The starting design was a 121-residue nanobody (VHH) that could not be placed reliably on its target, the flagellar protein FliT from Burkholderia. All structures and effects on binding were computed with a predictive model; none was measured.

Target sequence: MNERPLRSECDEFSAAYEAGITSVCRRYDDQTPEVTLASESARLDVLAAVLRRDSMAAPGAARMSDDERAIMLEILADTASVVRRLAQLNEAYVTRLQSRDSARPPQL

Starting design: EVQLVESGGGLVQPGGSLRLSCAASRFTFSDFYMYWVRQAPGKGLEWVSLINPKSGDTKYPDSVKGRFTISRDNAKNTLYLQMNSLRPEDTAVYYCAKDNPFSGGYSVDYRGQGTLVTVSS

This is the structural model for those sequences.
């Protein structure tokens, strides 16, 4: 049973706000930027750790292929970009939650 | 996926009252701005009320201010709209809606199927 929307649904609602947000939208829109920032930051940590361990492997040990490494580096770069954008969105949302005069009508 | 289910609509005479409910599920209700919007026959959507999830501050357009009250019960994941002194021009389908924090606060993510309110003599 599918409990989660696919990435394409997220692309639909986020297209107006930046290409960088598009990859975050693979998640449910049931999250705040704070929760999403936390999970993407953890993902970044894991990606970096895997790449570091591979680069430090002993001579003769199994290593990523050049193609695998290139894909991992692309994912790392994308995740870092998403984390930076999520930090900005999180700051904006926290400011909105704390402001007495910033509640705005939704755009319909 | 996010679910919002409205109820409590019906037929009421001018000057009457109704209380709408919206059952919310599959998101952390207490983290989000929530809204009521309405659509009168043959017209576009109109914002009716909003509530800040943290402070509880509310806002209303002049057309309903003083007559309508939004509230929330985070323990029951339920949003309410108390409508008093109803007028024929309040006739509409009423929807509850969830904020989209990734949009910068200008768009709503979801709305339910709505509940019809008819104010007529």
């Amino acid at each position: 049973m599918n409990e989660r929307p696919l990435r394409s649904e997220c692309d639909e609602f986020s297209a107006a706000y930046e290409a960088g947000i598009t990859s975050v939208c693979r998640r449910y829109d049931d999250q705040t930027p704070e929760v999403t920032l936390a999970s993407e930051s953890a993902r970044l940590d894991v990606l970096a750790a895997v790449l570091r361990r591979d680069s430090m492997a002993a001579p003769g040990a199994a290593r990523m292929s050049d193609d695998e490494r290139a894909i991992m580096l692309e994912i790392l770069a994308d995740t870092a970009s998403v984390v930076r954008r999520l930090a900005q969105l999180n700051e904006a949302y926290v400011t909105r939650l704390q402001s007495r005069d910033s509640a705005r009508p939704p755009q319909l | 996926e996010v679910q919002l289910v409205e109820s409590g609509g019906g037929l009421v005479q001018p000057g009457g009252s109704l209380r709408l409910s919206c059952a919310a599920s599959r998101f952390t209700f207490s983290d989000f701005y929530m809204y009521w919007v309405r659509q009168a026959p043959g017209k576009g959507l109109e914002w009716v009320s909003l509530i800040n999830p943290k402070s509880g501050d509310t806002k209303y357009p002049d057309s309903v201010k003083g007559r309508f009250t939004i509230s929330r019960d985070n323990a029951k994941n339920t949003l309410y709209l108390q409508m008093n002194s109803l007028r024929p021009e309040d006739t509409a389908v009423y929807y509850c809606a969830k904020d989209n924090p990734f949009s910068g606060g200008y768009s709503v993510d979801y709305r339910g199927q709505g509940t019809l309110v008819t104010v007529s003599s």

Residues were numbered sequentially along each chain, without an antibody numbering scheme. Each trial was made from, and compared with, the parent sequence, meaning the best design up to that point.

## Trial 1: positions 52 and 106

The binder received serine in place of Asn52 (CDR2) and aspartate in place of Tyr106 (CDR3), neither of which had assignable contacts. With these substitutions, affinity was predicted to decrease, and the starting design was kept. The variant also lacked a dependable placement, so contacts could not explain the decline.

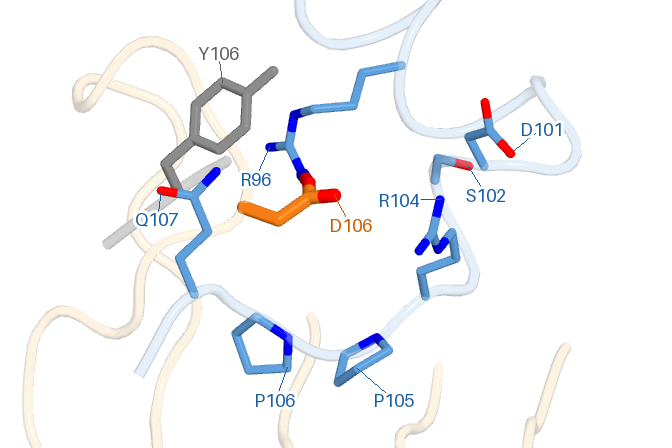
Aspartate (orange) in place of binder Tyr106 (gray), with target residues (blue) including Arg96, Arg104 and Gln107. Each close-up shows one of several predicted models, with close polar atoms joined by dashes; the description keeps to bonds found in a majority of the models.

## Trial 2: positions 106 and 107

CDR3, still without defined contacts, received proline in place of Tyr106 and glutamate in place of Ser107. This pair far outperformed the parent sequence in the predictions and was carried forward.

Binder Pro106 lay against target Arg96, Arg104 and Pro106 and formed a backbone-to-backbone hydrogen bond with target Gln107, which binder Glu107 also touched. Proline may have stiffened the loop in a shape suited to the target's C-terminal tail, although neither substitution was tested alone.

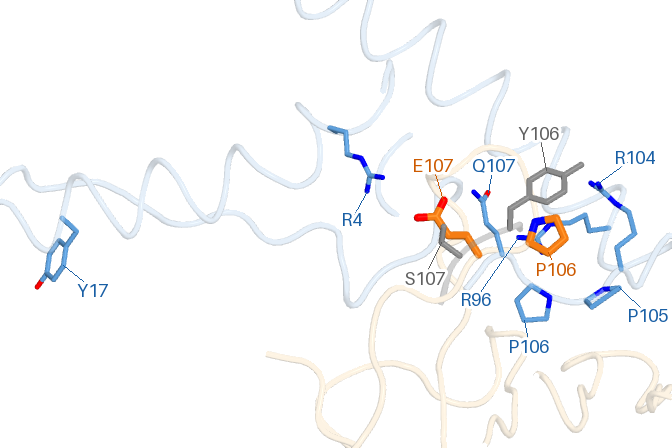
Proline and glutamate in place of binder Tyr106 and Ser107, with target Arg96 and Arg104 to Gln107.

## Trial 3: position 103

Valine was put in place of Ser103, a CDR3 residue with no consistent target contact. Following this substitution, predicted binding was greatly reduced. The binder could no longer be positioned reliably. Contacts did not explain this, though a β-branched side chain may have disturbed the loop's shape.

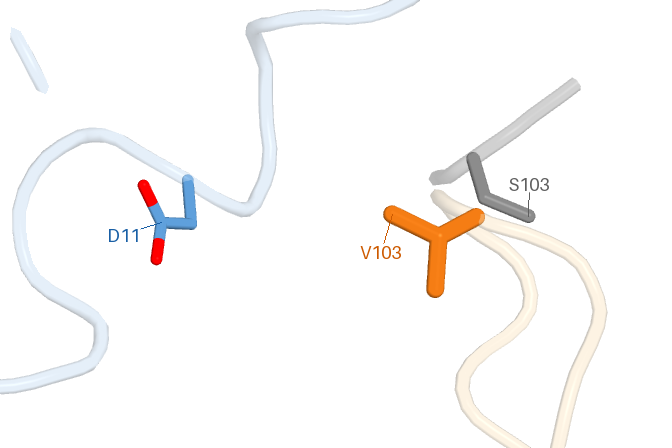
Valine in place of binder Ser103, with target Asp11.

## Trial 4: position 99

Glutamate was introduced in place of Asp99 (CDR3), which formed a salt bridge with Arg96 on a target helix. The variant was expected to bind far more weakly than the parent sequence. Its placement became uncertain. Since the charge was preserved, the extra methylene probably spoiled the geometry of the ion pair or the surrounding loop.

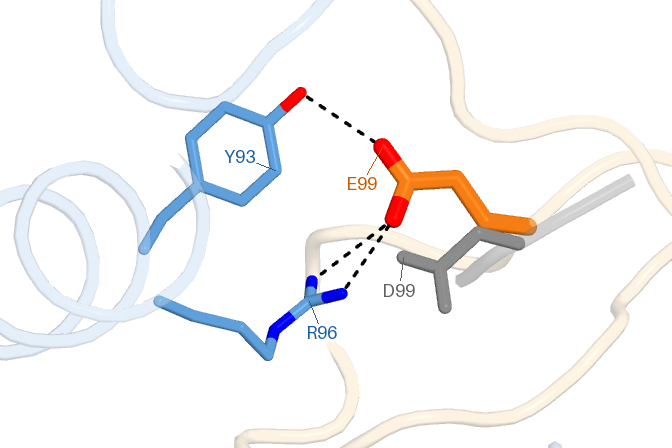
Glutamate in place of binder Asp99, with target Tyr93 and Arg96.

## Trial 5: positions 50 and 99

Glutamate in place of Leu50 (CDR2), which rested against target Ala103, was combined with glutamate in place of Asp99, the partner of target Arg96. The variant was predicted to bind much less avidly than the parent sequence. No reliable complex emerged. The substitution at position 99 had been damaging alone, leaving the effect at position 50 unresolved.

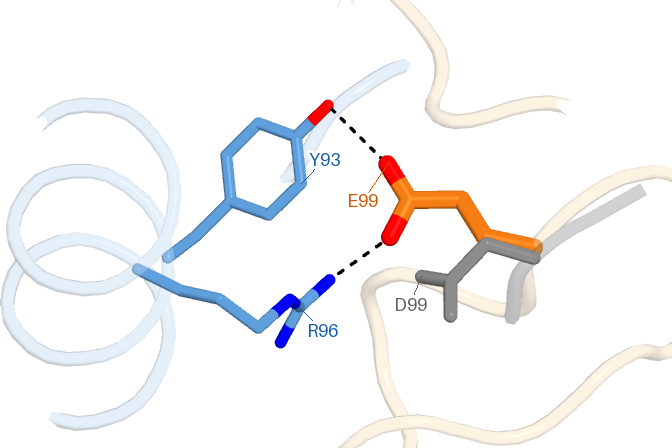
Glutamate in place of binder Asp99 in the double variant, with target Tyr93 and Arg96.

## Trial 6: position 104

Tryptophan was put in place of Gly104 (CDR3), which grazed target Leu89 and Ala92. For this variant, computed binding strength shrank sharply. Its position on the target was unresolved. The loop may have needed glycine's backbone freedom, or lacked room for a large side chain beside the helix.

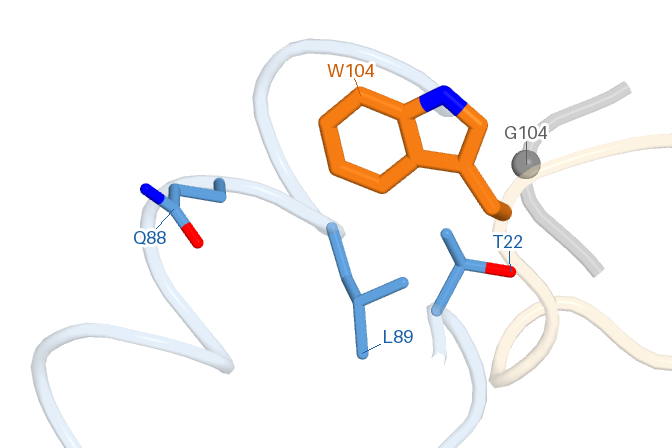
Tryptophan in place of binder Gly104, with target Thr22, Gln88 and Leu89.

## Trial 7: positions 104 and 106

The binder received lysine in place of Gly104, near target Leu89, and glutamate in place of Pro106, which contacted target Arg96 and the tail. With both substitutions, affinity was predicted to fall steeply. No new contacts could be trusted. Losing either glycine's compactness or proline's rigidity could have been responsible.

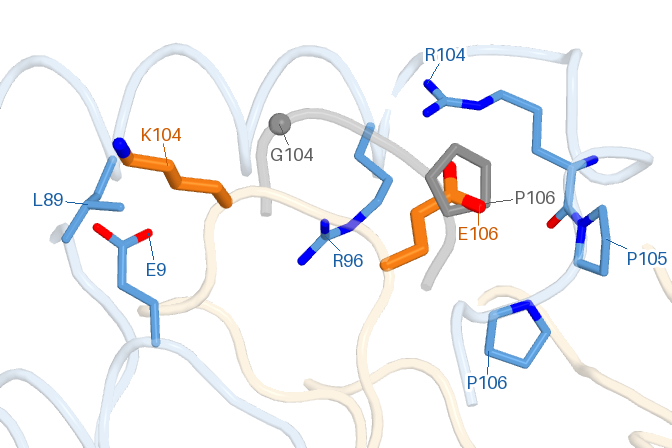
Lysine and glutamate in place of binder Gly104 and Pro106, with target Leu89, Arg96 and Arg104.

## Trial 8: position 101

Leucine was introduced in place of Pro101 (CDR3), which sat against target Pro33 and Tyr93. The variant underperformed the parent sequence by a wide predicted margin. It had no well-defined placement, suggesting that hydrophobicity could not replace the shape and backbone constraint of the proline ring.

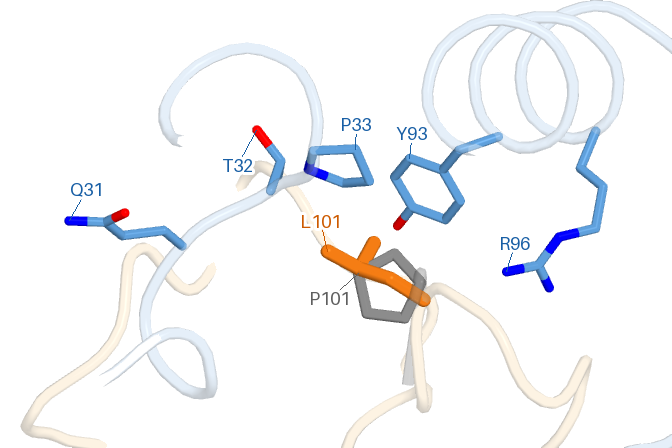
Leucine in place of binder Pro101, overlaid on the parent's pose, with target Pro33, Tyr93 and Arg96.

## Trial 9: position 33

Phenylalanine was put in place of Tyr33 (CDR1). The tyrosine lay against target Tyr93, Arg96 and Leu97 and hydrogen-bonded to the Arg96 backbone. Following this substitution, predicted binding was enhanced, and the variant became the parent sequence.

Phe33 gave up that bond but kept the packing and a hydrogen bond from its own backbone to target Tyr93. Binder Val37 gained contact with target Leu108, and binder Pro106 with target Pro105. The hydroxyl may not have repaid the cost of its desolvation, or its removal may have let the tail settle closer.

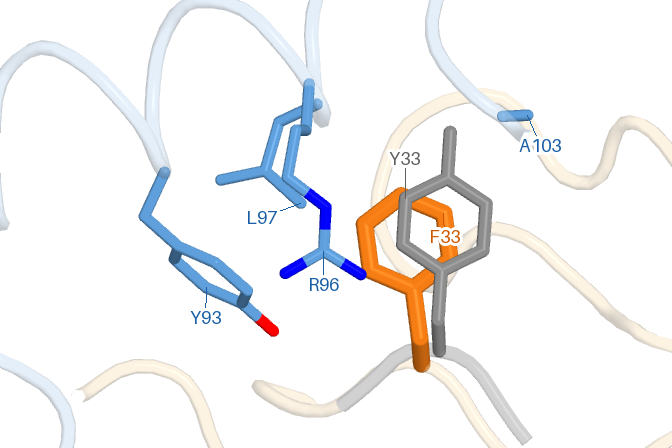
Phenylalanine in place of binder Tyr33, with target Tyr93, Arg96 and Leu97.

## Trial 10: positions 99 and 110

CDR3 received phenylalanine in place of Asp99, which paired with target Arg96, and threonine in place of Tyr110, which hydrogen-bonded to target Arg7 and Asp29. The variant was expected to bind much more weakly than the parent sequence. It could not be seated with confidence. Loss of the salt bridge was a plausible cause, although the shorter residue at position 110 may have contributed.

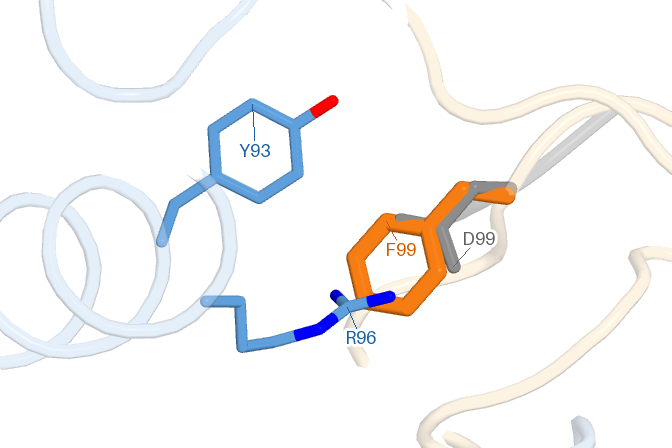
Phenylalanine in place of binder Asp99, overlaid on the parent's pose, with target Tyr93 and Arg96.

## Trial 11: positions 54 and 108

Glutamate in place of Lys54 (CDR2) accompanied isoleucine in place of Val108 (CDR3). The original residues touched target Leu97 and Pro106, respectively. The variant was predicted to bind about as well as the parent sequence, which was retained.

Both contacts persisted, though the backbone hydrogen bond between binder Pro106 and target Gln107 disappeared. The charge reversal and the added bulk appeared to be tolerated, unless their effects cancelled.

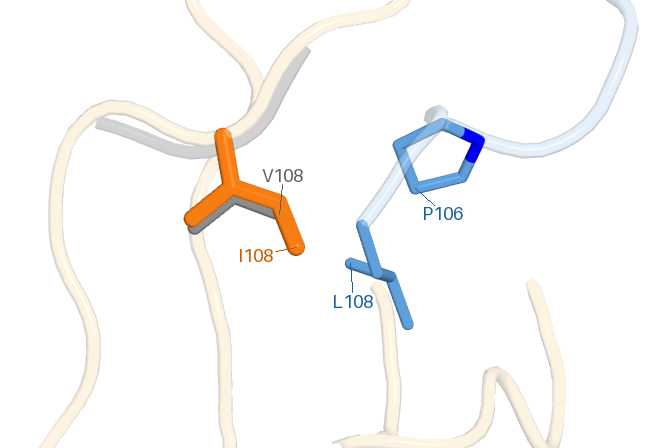
Isoleucine in place of binder Val108, with target Pro106 and Leu108.

## Trial 12: positions 26 and 98

The binder received lysine in place of Arg26 (CDR1), which brushed target Asp30, and tyrosine in place of Lys98 (CDR3), which hydrogen-bonded to the backbone of target Asp29. For this variant, modelled binding strength dropped markedly.

Both local contacts survived, but the binder shifted. Its Asp31 left target Thr32, and its Phe33 and Tyr35 lost their hydrogen bonds to target Tyr93 and Arg96, respectively. Exchanging a positive charge for a bulky ring beside an acidic loop seemed the likelier cause, but was not tested separately.

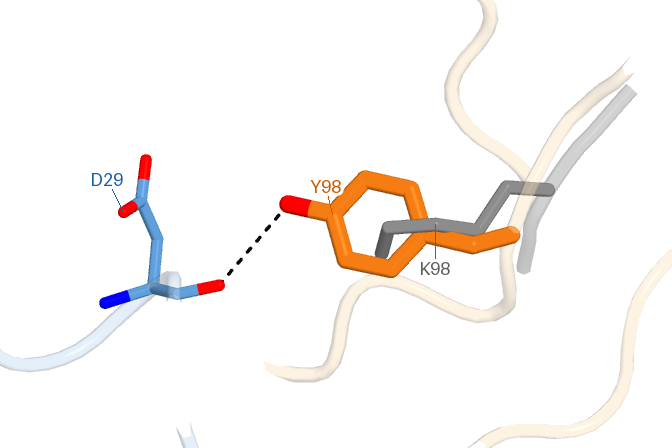
Tyrosine in place of binder Lys98, with target Asp29.

## Trial 13: position 99

Tryptophan was put in place of Asp99, the binder's salt-bridge partner for target Arg96. With this substitution, affinity was predicted to decrease greatly. No dependable arrangement was found. An indole can stack against arginine, but here it apparently could not stand in for a short carboxylate side chain.

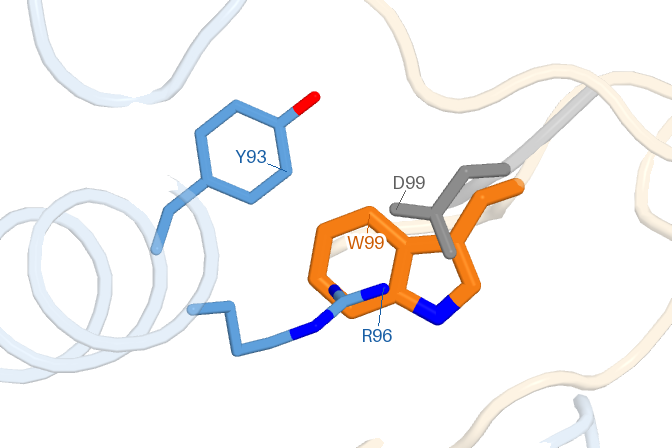
Tryptophan in place of binder Asp99, overlaid on the parent's pose, with target Tyr93 and Arg96.

## Trial 14: positions 99 and 104

CDR3 received methionine in place of Asp99, which paired with target Arg96, and arginine in place of Gly104, which skimmed target Leu89 and Ala92. In the predictions, this pair fell far short of the parent sequence. The geometry of the complex was uncertain. Either the missing salt bridge or the loss of glycine could have accounted for this.

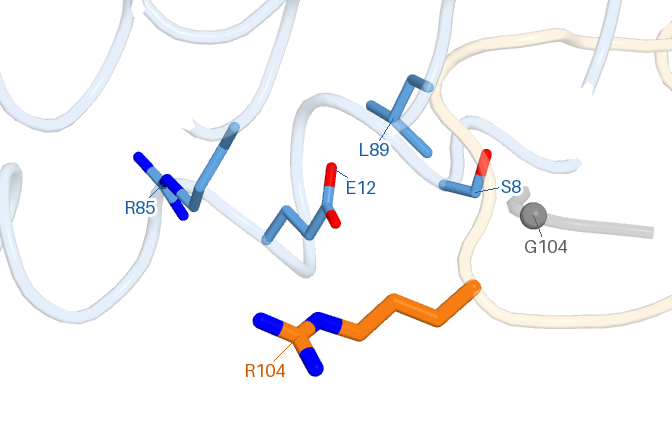
Arginine in place of binder Gly104, overlaid on the parent's pose, with target Glu12, Arg85 and Leu89.

## Trial 15: position 102

Tyrosine was introduced in place of Phe102 (CDR3), which nestled among target Tyr28, Gln31, Thr32, Pro33, Thr36, Leu86 and Leu89. Following this substitution, predicted binding was enhanced, and the variant was carried forward.

Tyr102 kept most of that packing and added hydrogen bonds to target Thr36 and the backbone of target Tyr28, Gln31 and Thr32. Binder Thr28 also gained a backbone-to-backbone bond with target Asp30. The hydroxyl probably satisfied polar groups at the edge of a partly hydrophobic pocket.

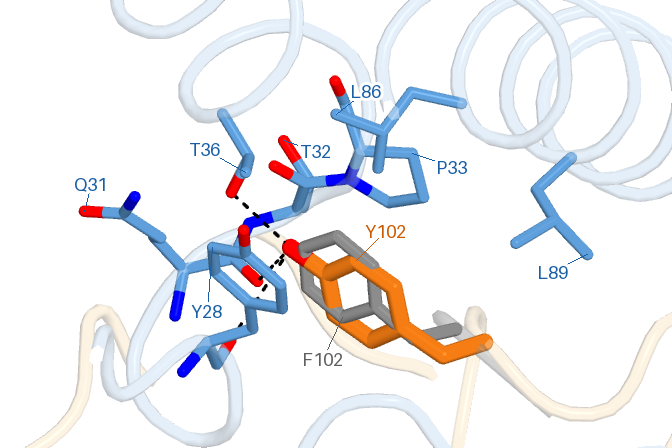
Tyrosine in place of binder Phe102, with target Tyr28, Gln31, Thr32, Thr36 and Leu89.

## Trial 16: positions 32 and 103

Arginine in place of Phe32 (CDR1), which lay along target Asp30, Gln31 and Thr32, was combined with valine in place of Ser103, which had no stable partner. The variant was expected to bind far more weakly than the parent sequence.

Arg32 hydrogen-bonded to the backbone of target Asp29 and Gln31, and Val103 grazed target Leu89. However, binder Val37 and Leu45 parted from target Leu108, and binder Lys98 lost its bond to target Asp29. Since the valine had been harmful alone, the arginine's share remained unclear.

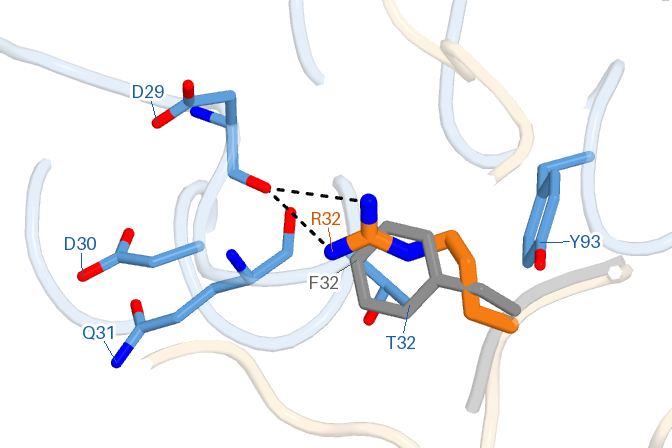
Arginine in place of binder Phe32, with target Asp29 to Thr32 and Tyr93.

## The best design and the target's preferences

The best design came from trial 15. It carried phenylalanine in place of Tyr33, tyrosine in place of Phe102, proline in place of Tyr106 and glutamate in place of Ser107. Its predicted binding far exceeded that of the starting design, and its interface was modelled with moderate confidence.

Final sequence: EVQLVESGGGLVQPGGSLRLSCAASRFTFSDFFMYWVRQAPGKGLEWVSLINPKSGDTKYPDSVKGRFTISRDNAKNTLYLQMNSLRPEDTAVYYCAKDNPYSGGPEVDYRGQGTLVTVSS

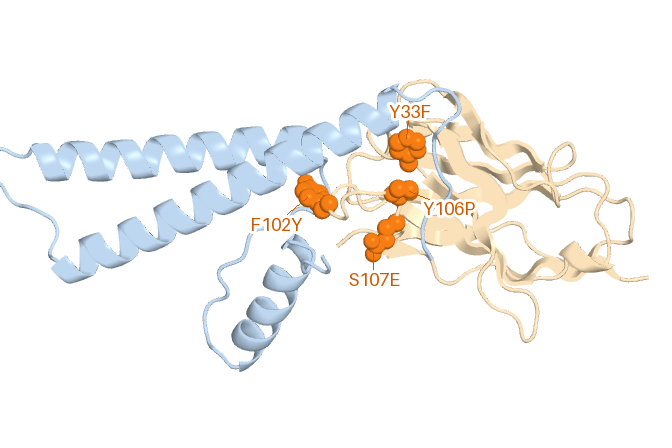
The final complex, with the target in pale blue, the binder in pale orange and side chains that differ from the start as orange spheres.

The predictions favored a binder that engaged three regions of FliT. At the target helix bearing Tyr93, Arg96 and Leu97, they favored aspartate at binder position 99, proline at 101 and phenylalanine over tyrosine at 33. Around target Tyr28 to Thr36, they favored tyrosine at 102, supported by binder Phe32, Lys98 and Tyr110. The value of an aromatic hydroxyl thus depended on its surroundings. Along the target's tail, they favored proline at 106, introduced together with Glu107, while binder Val37, Leu45, Trp47 and Val108 supplied nonpolar contacts.

The predictions argued against replacing binder Asp99, even with glutamate, and against leucine at 101, valine at 103 and large side chains at 104. Ser103 and Gly104 appeared worth keeping despite making little contact with the target, possibly because they maintained the shape of CDR3.